# Designing a minibinder against the ribonuclease P protein component

Target sequence: MGLPRPLRLTNTHDFARIRAQGRTERGRLLLVNVAPNGLQANRYGIVTSKRLGGAVVRNRVRRLLREAIRAEDAALQRGWDVVIVAHPAAAGLPLVDLHGAYRTLIEQAGLLHDEDDSRGL

Starting binder sequence: MISEDRLRLNAAIVAFDREGGKLEDFDPDDVSPEDLAEARRLLDEDPERMARIFARFREKLNAA

Modelled complex:
Amino acid sequence: MGLPRPLRLTNTHDFARIRAQGRTERGRLLLVNVAPNGLQANRYGIVTSKRLGGAVVRNRVRRLLREAIRAEDAALQRGWDVVIVAHPAAAGLPLVDLHGAYRTLIEQAGLLHDEDDSRGL
Amino acid sequence: MISEDRLRLNAAIVAFDREGGKLEDFDPDDVSPEDLAEARRLLDEDPERMARIFARFREKLNAA
């Protein structure tokens, strides 16, 4: 009389391992880490280290990345925690560059809808 | 295989969680060998704890 194995193999331990093992994609301007969160929503975090610059520079980069995140949010699958780290090379760059870098990395991470979110495309 | 970028990110998060959460000091490119080893150990041996540490980090970032 063996117990079914599925709940033990797919329980909290497996889910935590999948979360901890998420995917990290790196480019010249940004690094992005994505991991499943088990929710019906995405959560985003932005990191700007001291090497990026002083507080004014870091705050501007953070603001621009929030704009890029907001612009792409509807195009992403739900249920992901996303962390964005800005590299020093991102300092002083315009939104179009940061947005393009962000888009490339979330696409490489596999978070874009590939069919069902084509409400205009 | 854990990518070097992923390991460095997790090592910086482990150090951040231990040291009280100064985001301005957070830097995946400036992590000690000890933090790298701890992150590797957590990912391999205690992924639930690593996930909780990461979740605390995300909560601090989400304060915008």
């Amino acid at each position: 009389m063996g117990l079914p194995r599925p709940l033990r193999l797919t329980n909290t331990h497996d889910f935590a391992r999948i979360r901890a093992q998420g995917r990290t994609e790196r480019g010249r301007l940004l690094l992005v880490n994505v991991a499943p969160n088990g929710l019906q929503a995405n959560r985003y975090g932005i990191v700007t280290s001291k090497r990026l610059g002083g507080a004014v520079v870091r705050n501007r980069v953070r603001r621009l990345l929030r704009e890029a995140i907001r612009a792409e949010d509807a195009a992403l699958q739900r249920g992901w925690d996303v962390v964005i780290v800005a590299h020093p090379a991102a300092a002083g760059l315009p939104l179009v560059d940061l947005h393009g870098a962000y888009r490339t990395l979330i696409e490489q991470a596999g978070l874009l809808h590939d069919e069902d979110d084509s409400r205009g495309l | 295989m854990i990518s070097e970028d992923r390991l460095r990110l997790n090592a910086a998060i482990v150090a951040f969680d231990r040291e009280g959460g100064k985001l301005e000091d957070f830097d995946p490119d400036d992590v000690s060998p000890e933090d790298l080893a701890e992150a590797r150990r957590l990912l391999d041996e205690d992924p639930e704890r690593m996930a909780r540490i990461f979740a605390r980090f995300r909560e601090k970032l989400n304060a915008a």

However plausible they look, the structures and binding effects described here are computed predictions, not measurements.

## The first helix and the loop after it

What do L9R in binder helix 1 and D29K in the loop do? They are predicted to be damaging. L9 rests against target N33 and D29 pairs with target R51, while the variant has no reliable pose. Added positive charge may suit this arginine-rich surface poorly.

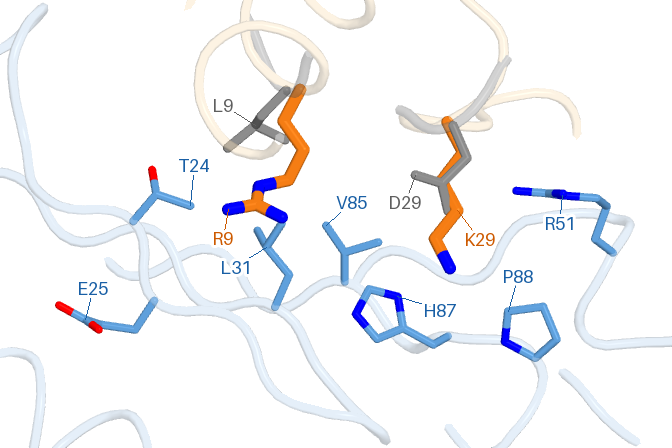
L9R and D29K overlaid on the earlier pose near target L31, R51 and V85, with old side chains gray, new ones orange and target residues blue. Each close-up shows one of several predicted models, with close polar atoms joined by dashes; only those that persist from model to model count as bonds in the text.

How does D5Q in helix 1 fare with P47E in helix 3? Affinity is expected to fall. D5 forms a salt bridge with target R26, and P47 touches target R17. Glutamine cannot keep that charge pair, but the variant's placement is too uncertain to establish a cause.

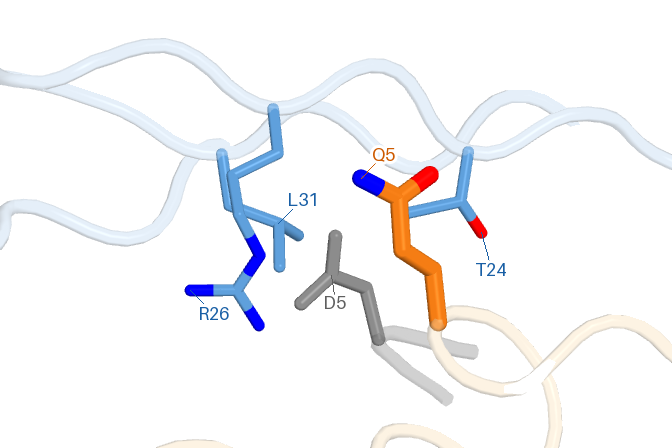
D5Q beside target T24, R26 and L31.

What about D5E with the loop substitution E24A? This variant is expected to reduce affinity, so the starting design remains the baseline. E5 keeps the negative charge, while alanine shortens a residue lying against target K50. No dependable pose shows which matters.

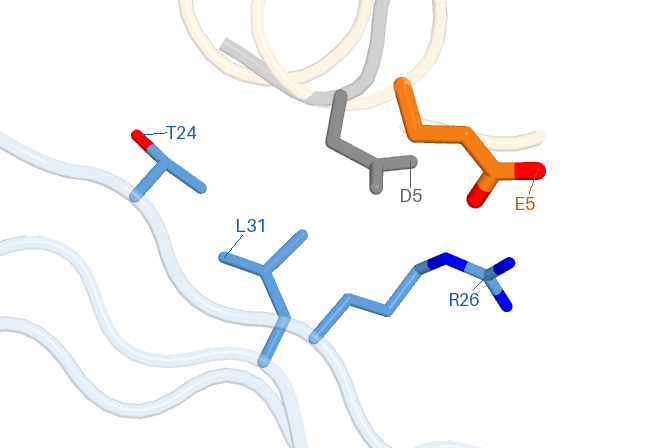
D5E overlaid on the earlier pose near target T24, R26 and L31.

## The helices against the target's strands

What follows from R6T alone, in helix 1? It is predicted to be strongly advantageous and becomes the baseline. R6 hydrogen-bonds to the backbone of target A20 and Q21. T6 still touches Q21 but bonds to both backbone and side chain of target T24, suggesting that a short hydroxyl-bearing residue fits this strand.

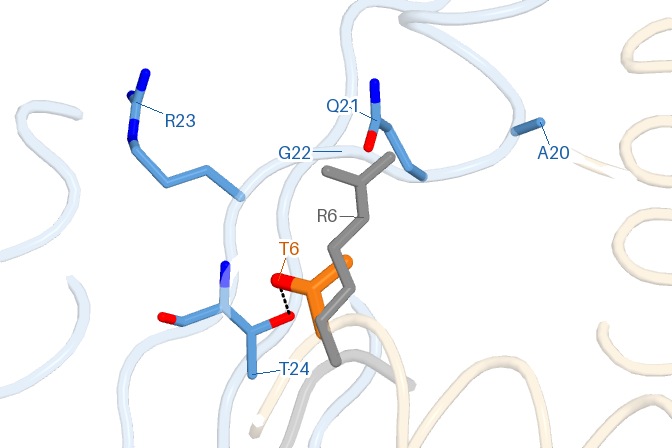
R6T beside target A20, Q21 and T24.

How does I2V near the N-terminus combine with F54N in helix 3? A large loss of affinity is predicted. I2 contacts target Q21 and F54 covers target V83, but the variant cannot be placed reliably. Trading a nonpolar ring for a small amide is a plausible cause.

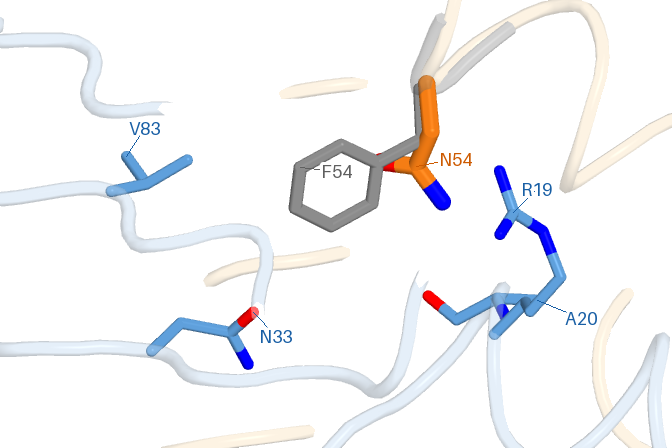
F54N overlaid on the earlier pose near target A20, N33 and V83.

What does T6K do by itself? It is expected to reduce affinity. Lysine bonds to the backbone of target Q21 and G22 instead of to T24, and binder D5 also loses contact with T24. This supports the inference that the bonds to target T24 matter.

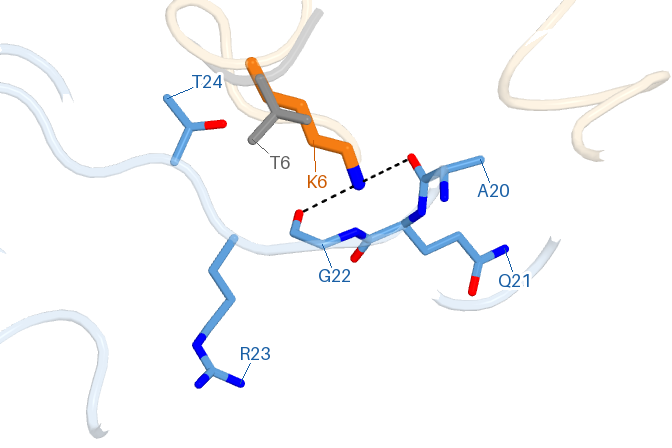
T6K beside target Q21, G22 and T24.

What happens with D44W in helix 2 and F54Q? The pair is predicted to be severely damaging. In the baseline, the D44 backbone bonds to target R17 and F54 meets target V83. The new contacts are unresolved, though position 54 again becomes polar beside a nonpolar partner.

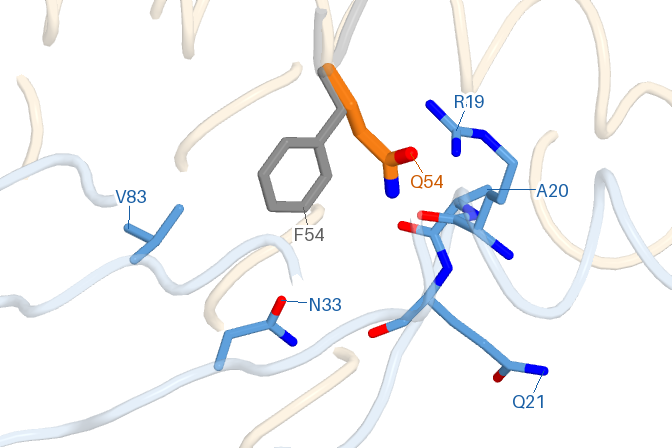
F54Q overlaid on the earlier pose near target N33 and V83.

How do L9F and the helix 3 substitution R58M fare? They are expected to enhance affinity, and both join the baseline. F9 keeps leucine's contacts with target L31 and N33 and also reaches V83. Binder M58 gives up a salt bridge to target D81 but lies against D81 and V83. Elsewhere, binder E24 gains a salt bridge to target R58, and binder F57 shifts from target V47 to V83. Better burial of V83 may explain the gain, although neither substitution is isolated.

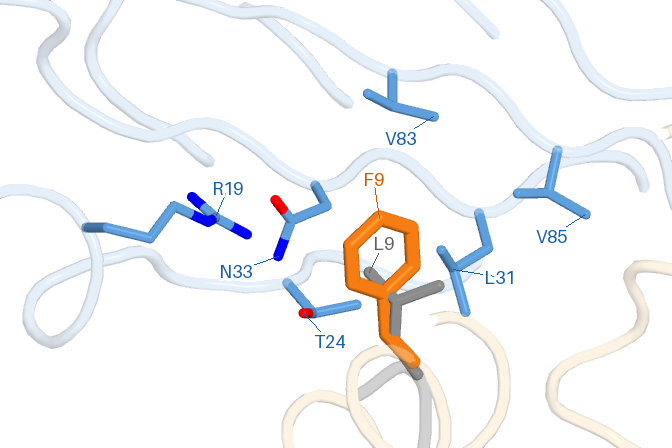
L9F among target L31, N33, V83 and V85.

## The loop and its flanking helices

What comes of T6S with D30W in the loop? The variant is predicted to be tolerated, with about the same affinity, and is not carried forward. Serine keeps a hydrogen bond to target T24 but loses the one to its backbone. W30 leans on target R51, whereas D30 has no consistent partner. The effects could be small or could cancel.

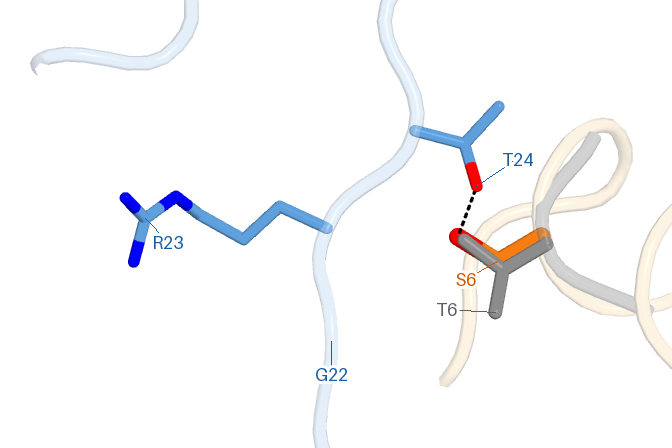
T6S beside target G22, R23 and T24.

What about F26L in the loop with A55E in helix 3? This combination is predicted to be advantageous and becomes the baseline. Leucine preserves the contact with target V47. Unlike alanine, E55 reaches the target, pairing with R43 despite the nearby negative charge of D81. Binder F9, D27 and F54 also gain interactions with target V85, S49 and V83, respectively. The salt bridge, a closer fit or both may contribute.

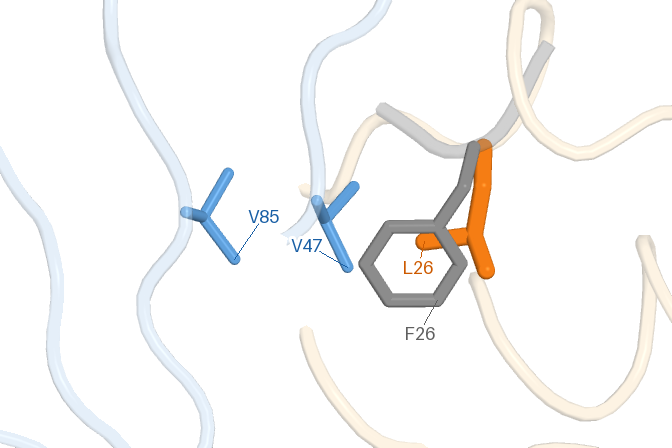
F26L beside target V47 and V85.

How does helix 3 respond to E48F and L61Y? Lower affinity is expected. F48 gains contacts with target H13 and A16, but Y61 only grazes target Y44 and G45, whereas leucine sits against G45, I46 and V47. Binder E24 also loses its salt bridge. Tyrosine may be too bulky for this patch.

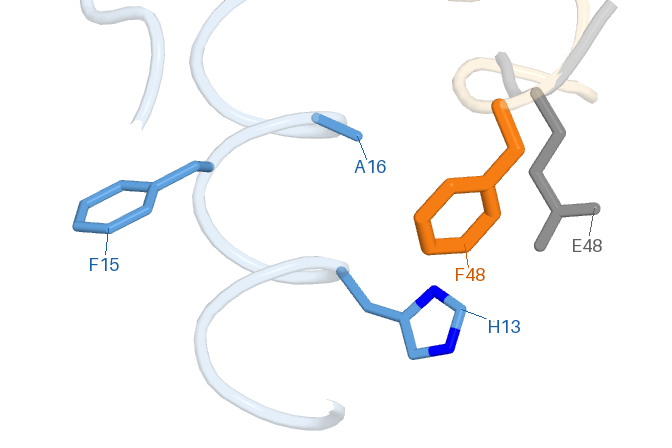
E48F beside target H13, F15 and A16.

What if T6R and F9L restore two starting residues? Predicted affinity drops sharply. R6 trades the bonds to target T24 for bonds to N33 and the backbone of R19, A20 and Q21. L9 keeps target N33 but loses V83 and V85, and binder F57 and L61 leave target V47. The new hydrogen bonds apparently cannot compensate.

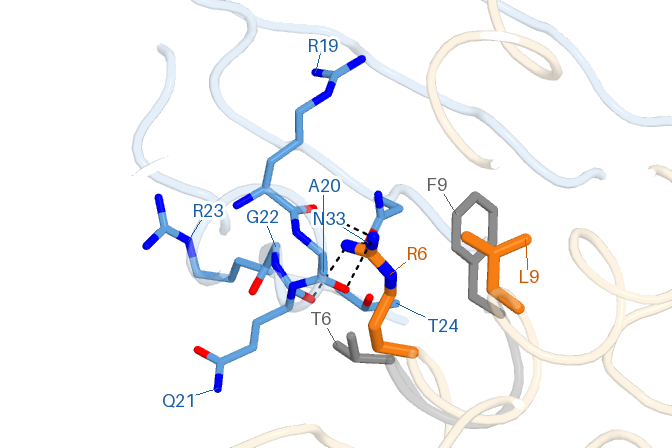
T6R and F9L near target A20, Q21, T24 and N33.

How do D5R and E24T fare together? They are predicted to be damaging. Both new residues stay against their old partners, but the salt bridges to target R26 and R58 disappear, and binder D27 loses target S49. Proximity seems a poor replacement for complementary charge.

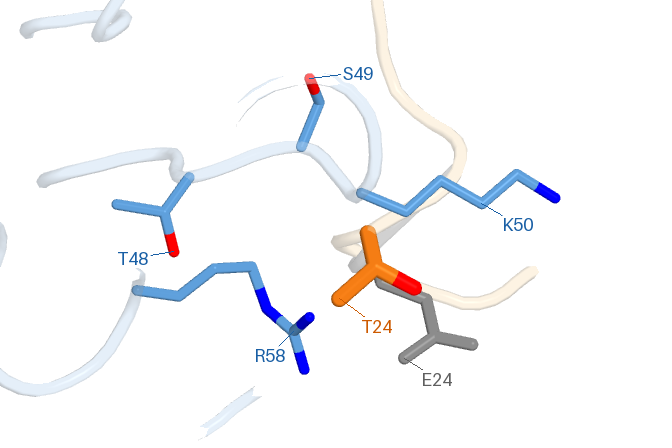
E24T beside target S49, K50 and R58.

## The target's sheet and its polar rim

What do P47W and F54H do in helix 3? They are expected to reduce affinity. W47 reaches target A16, R17 and A20, where proline now has no lasting contact. H54 hydrogen-bonds to target D81 but gives up phenylalanine's contact with V83, while binder F57 and L61 lose target V47. Lost packing on the sheet may outweigh the additions.

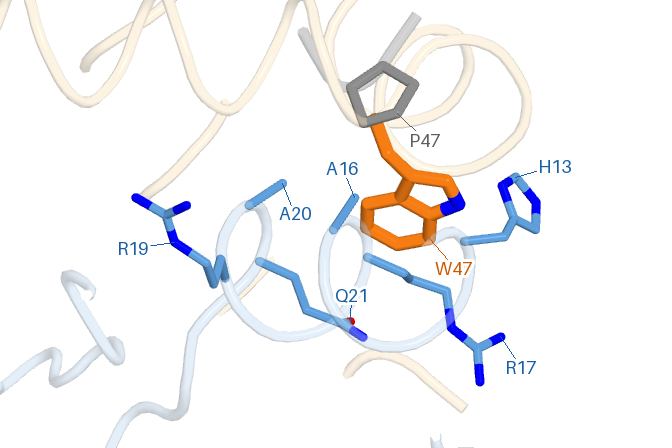
P47W beside target A16, R17 and A20.

What results from T6I with D25N in the loop? The variant is predicted to be highly damaging. Isoleucine is branched like threonine but lacks its hydroxyl, and it only brushes target A20, G22 and T24. N25 replaces the salt bridge to target K50 with a hydrogen bond. Either loss could contribute.

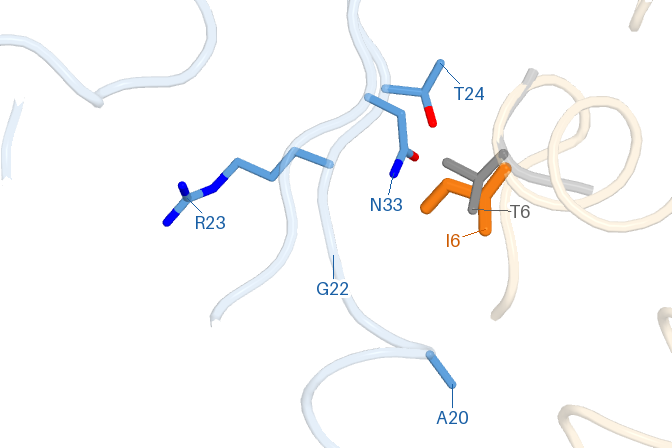
T6I beside target A20, G22 and T24.

How does the loop take E24M and P28D? A steep fall in affinity is expected. M24 loses glutamate's backbone bond to target K50 and salt bridge to target R58, merely skimming V47, T48 and S49. D28 exchanges proline's contact with target V85 for a salt bridge to R26. Binder D25 and D27 also lose interactions, suggesting that the loop shifts.

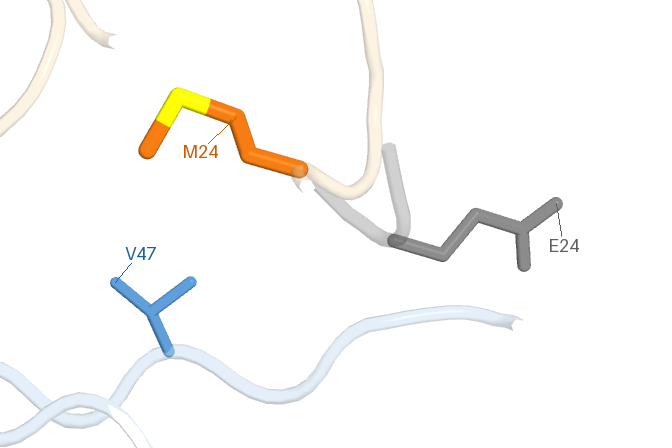
E24M near target V47, with the earlier binder overlaid on the new pose.

## What this target wants from a binder

The best design carries R6T, L9F, F26L, A55E and R58M, and is predicted to bind far better than the start, with a confidently modelled interface.

Final sequence: MISEDTLRFNAAIVAFDREGGKLEDLDPDDVSPEDLAEARRLLDEDPERMARIFERFMEKLNAA

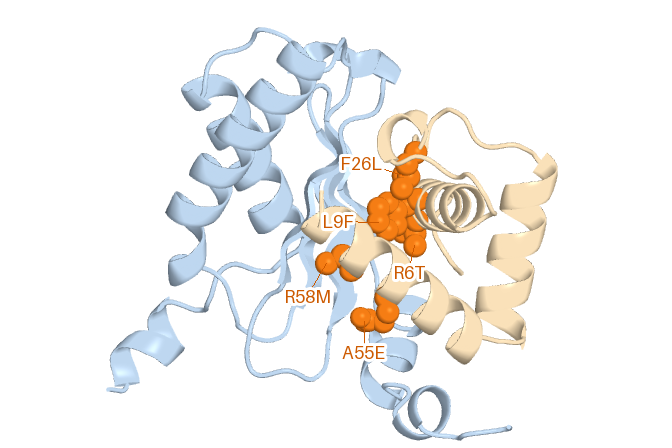
The whole final complex, with the target pale blue, the binder pale orange and side chains that differ from the start as orange spheres.

The predictions most clearly favor a small hydroxyl side chain at binder position 6, bonding to target T24. They also favor nonpolar binder residues F9, L26, P28, F54, F57 and L61 over the patch formed by target V47, V83 and V85. Around it, acidic binder residues meet positive target partners: D5 and D29 with R26, E24 with R58, D25 with K50, D27 with R51, and E55 with R43.

The predictions argue against long basic or purely nonpolar residues at binder position 6, polar residues at 54, tyrosine at 61, and removing the acids at 5, 24, 25 or 29. Only position 6 is tested alone, so the other preferences remain inferences from paired substitutions and modelled contacts.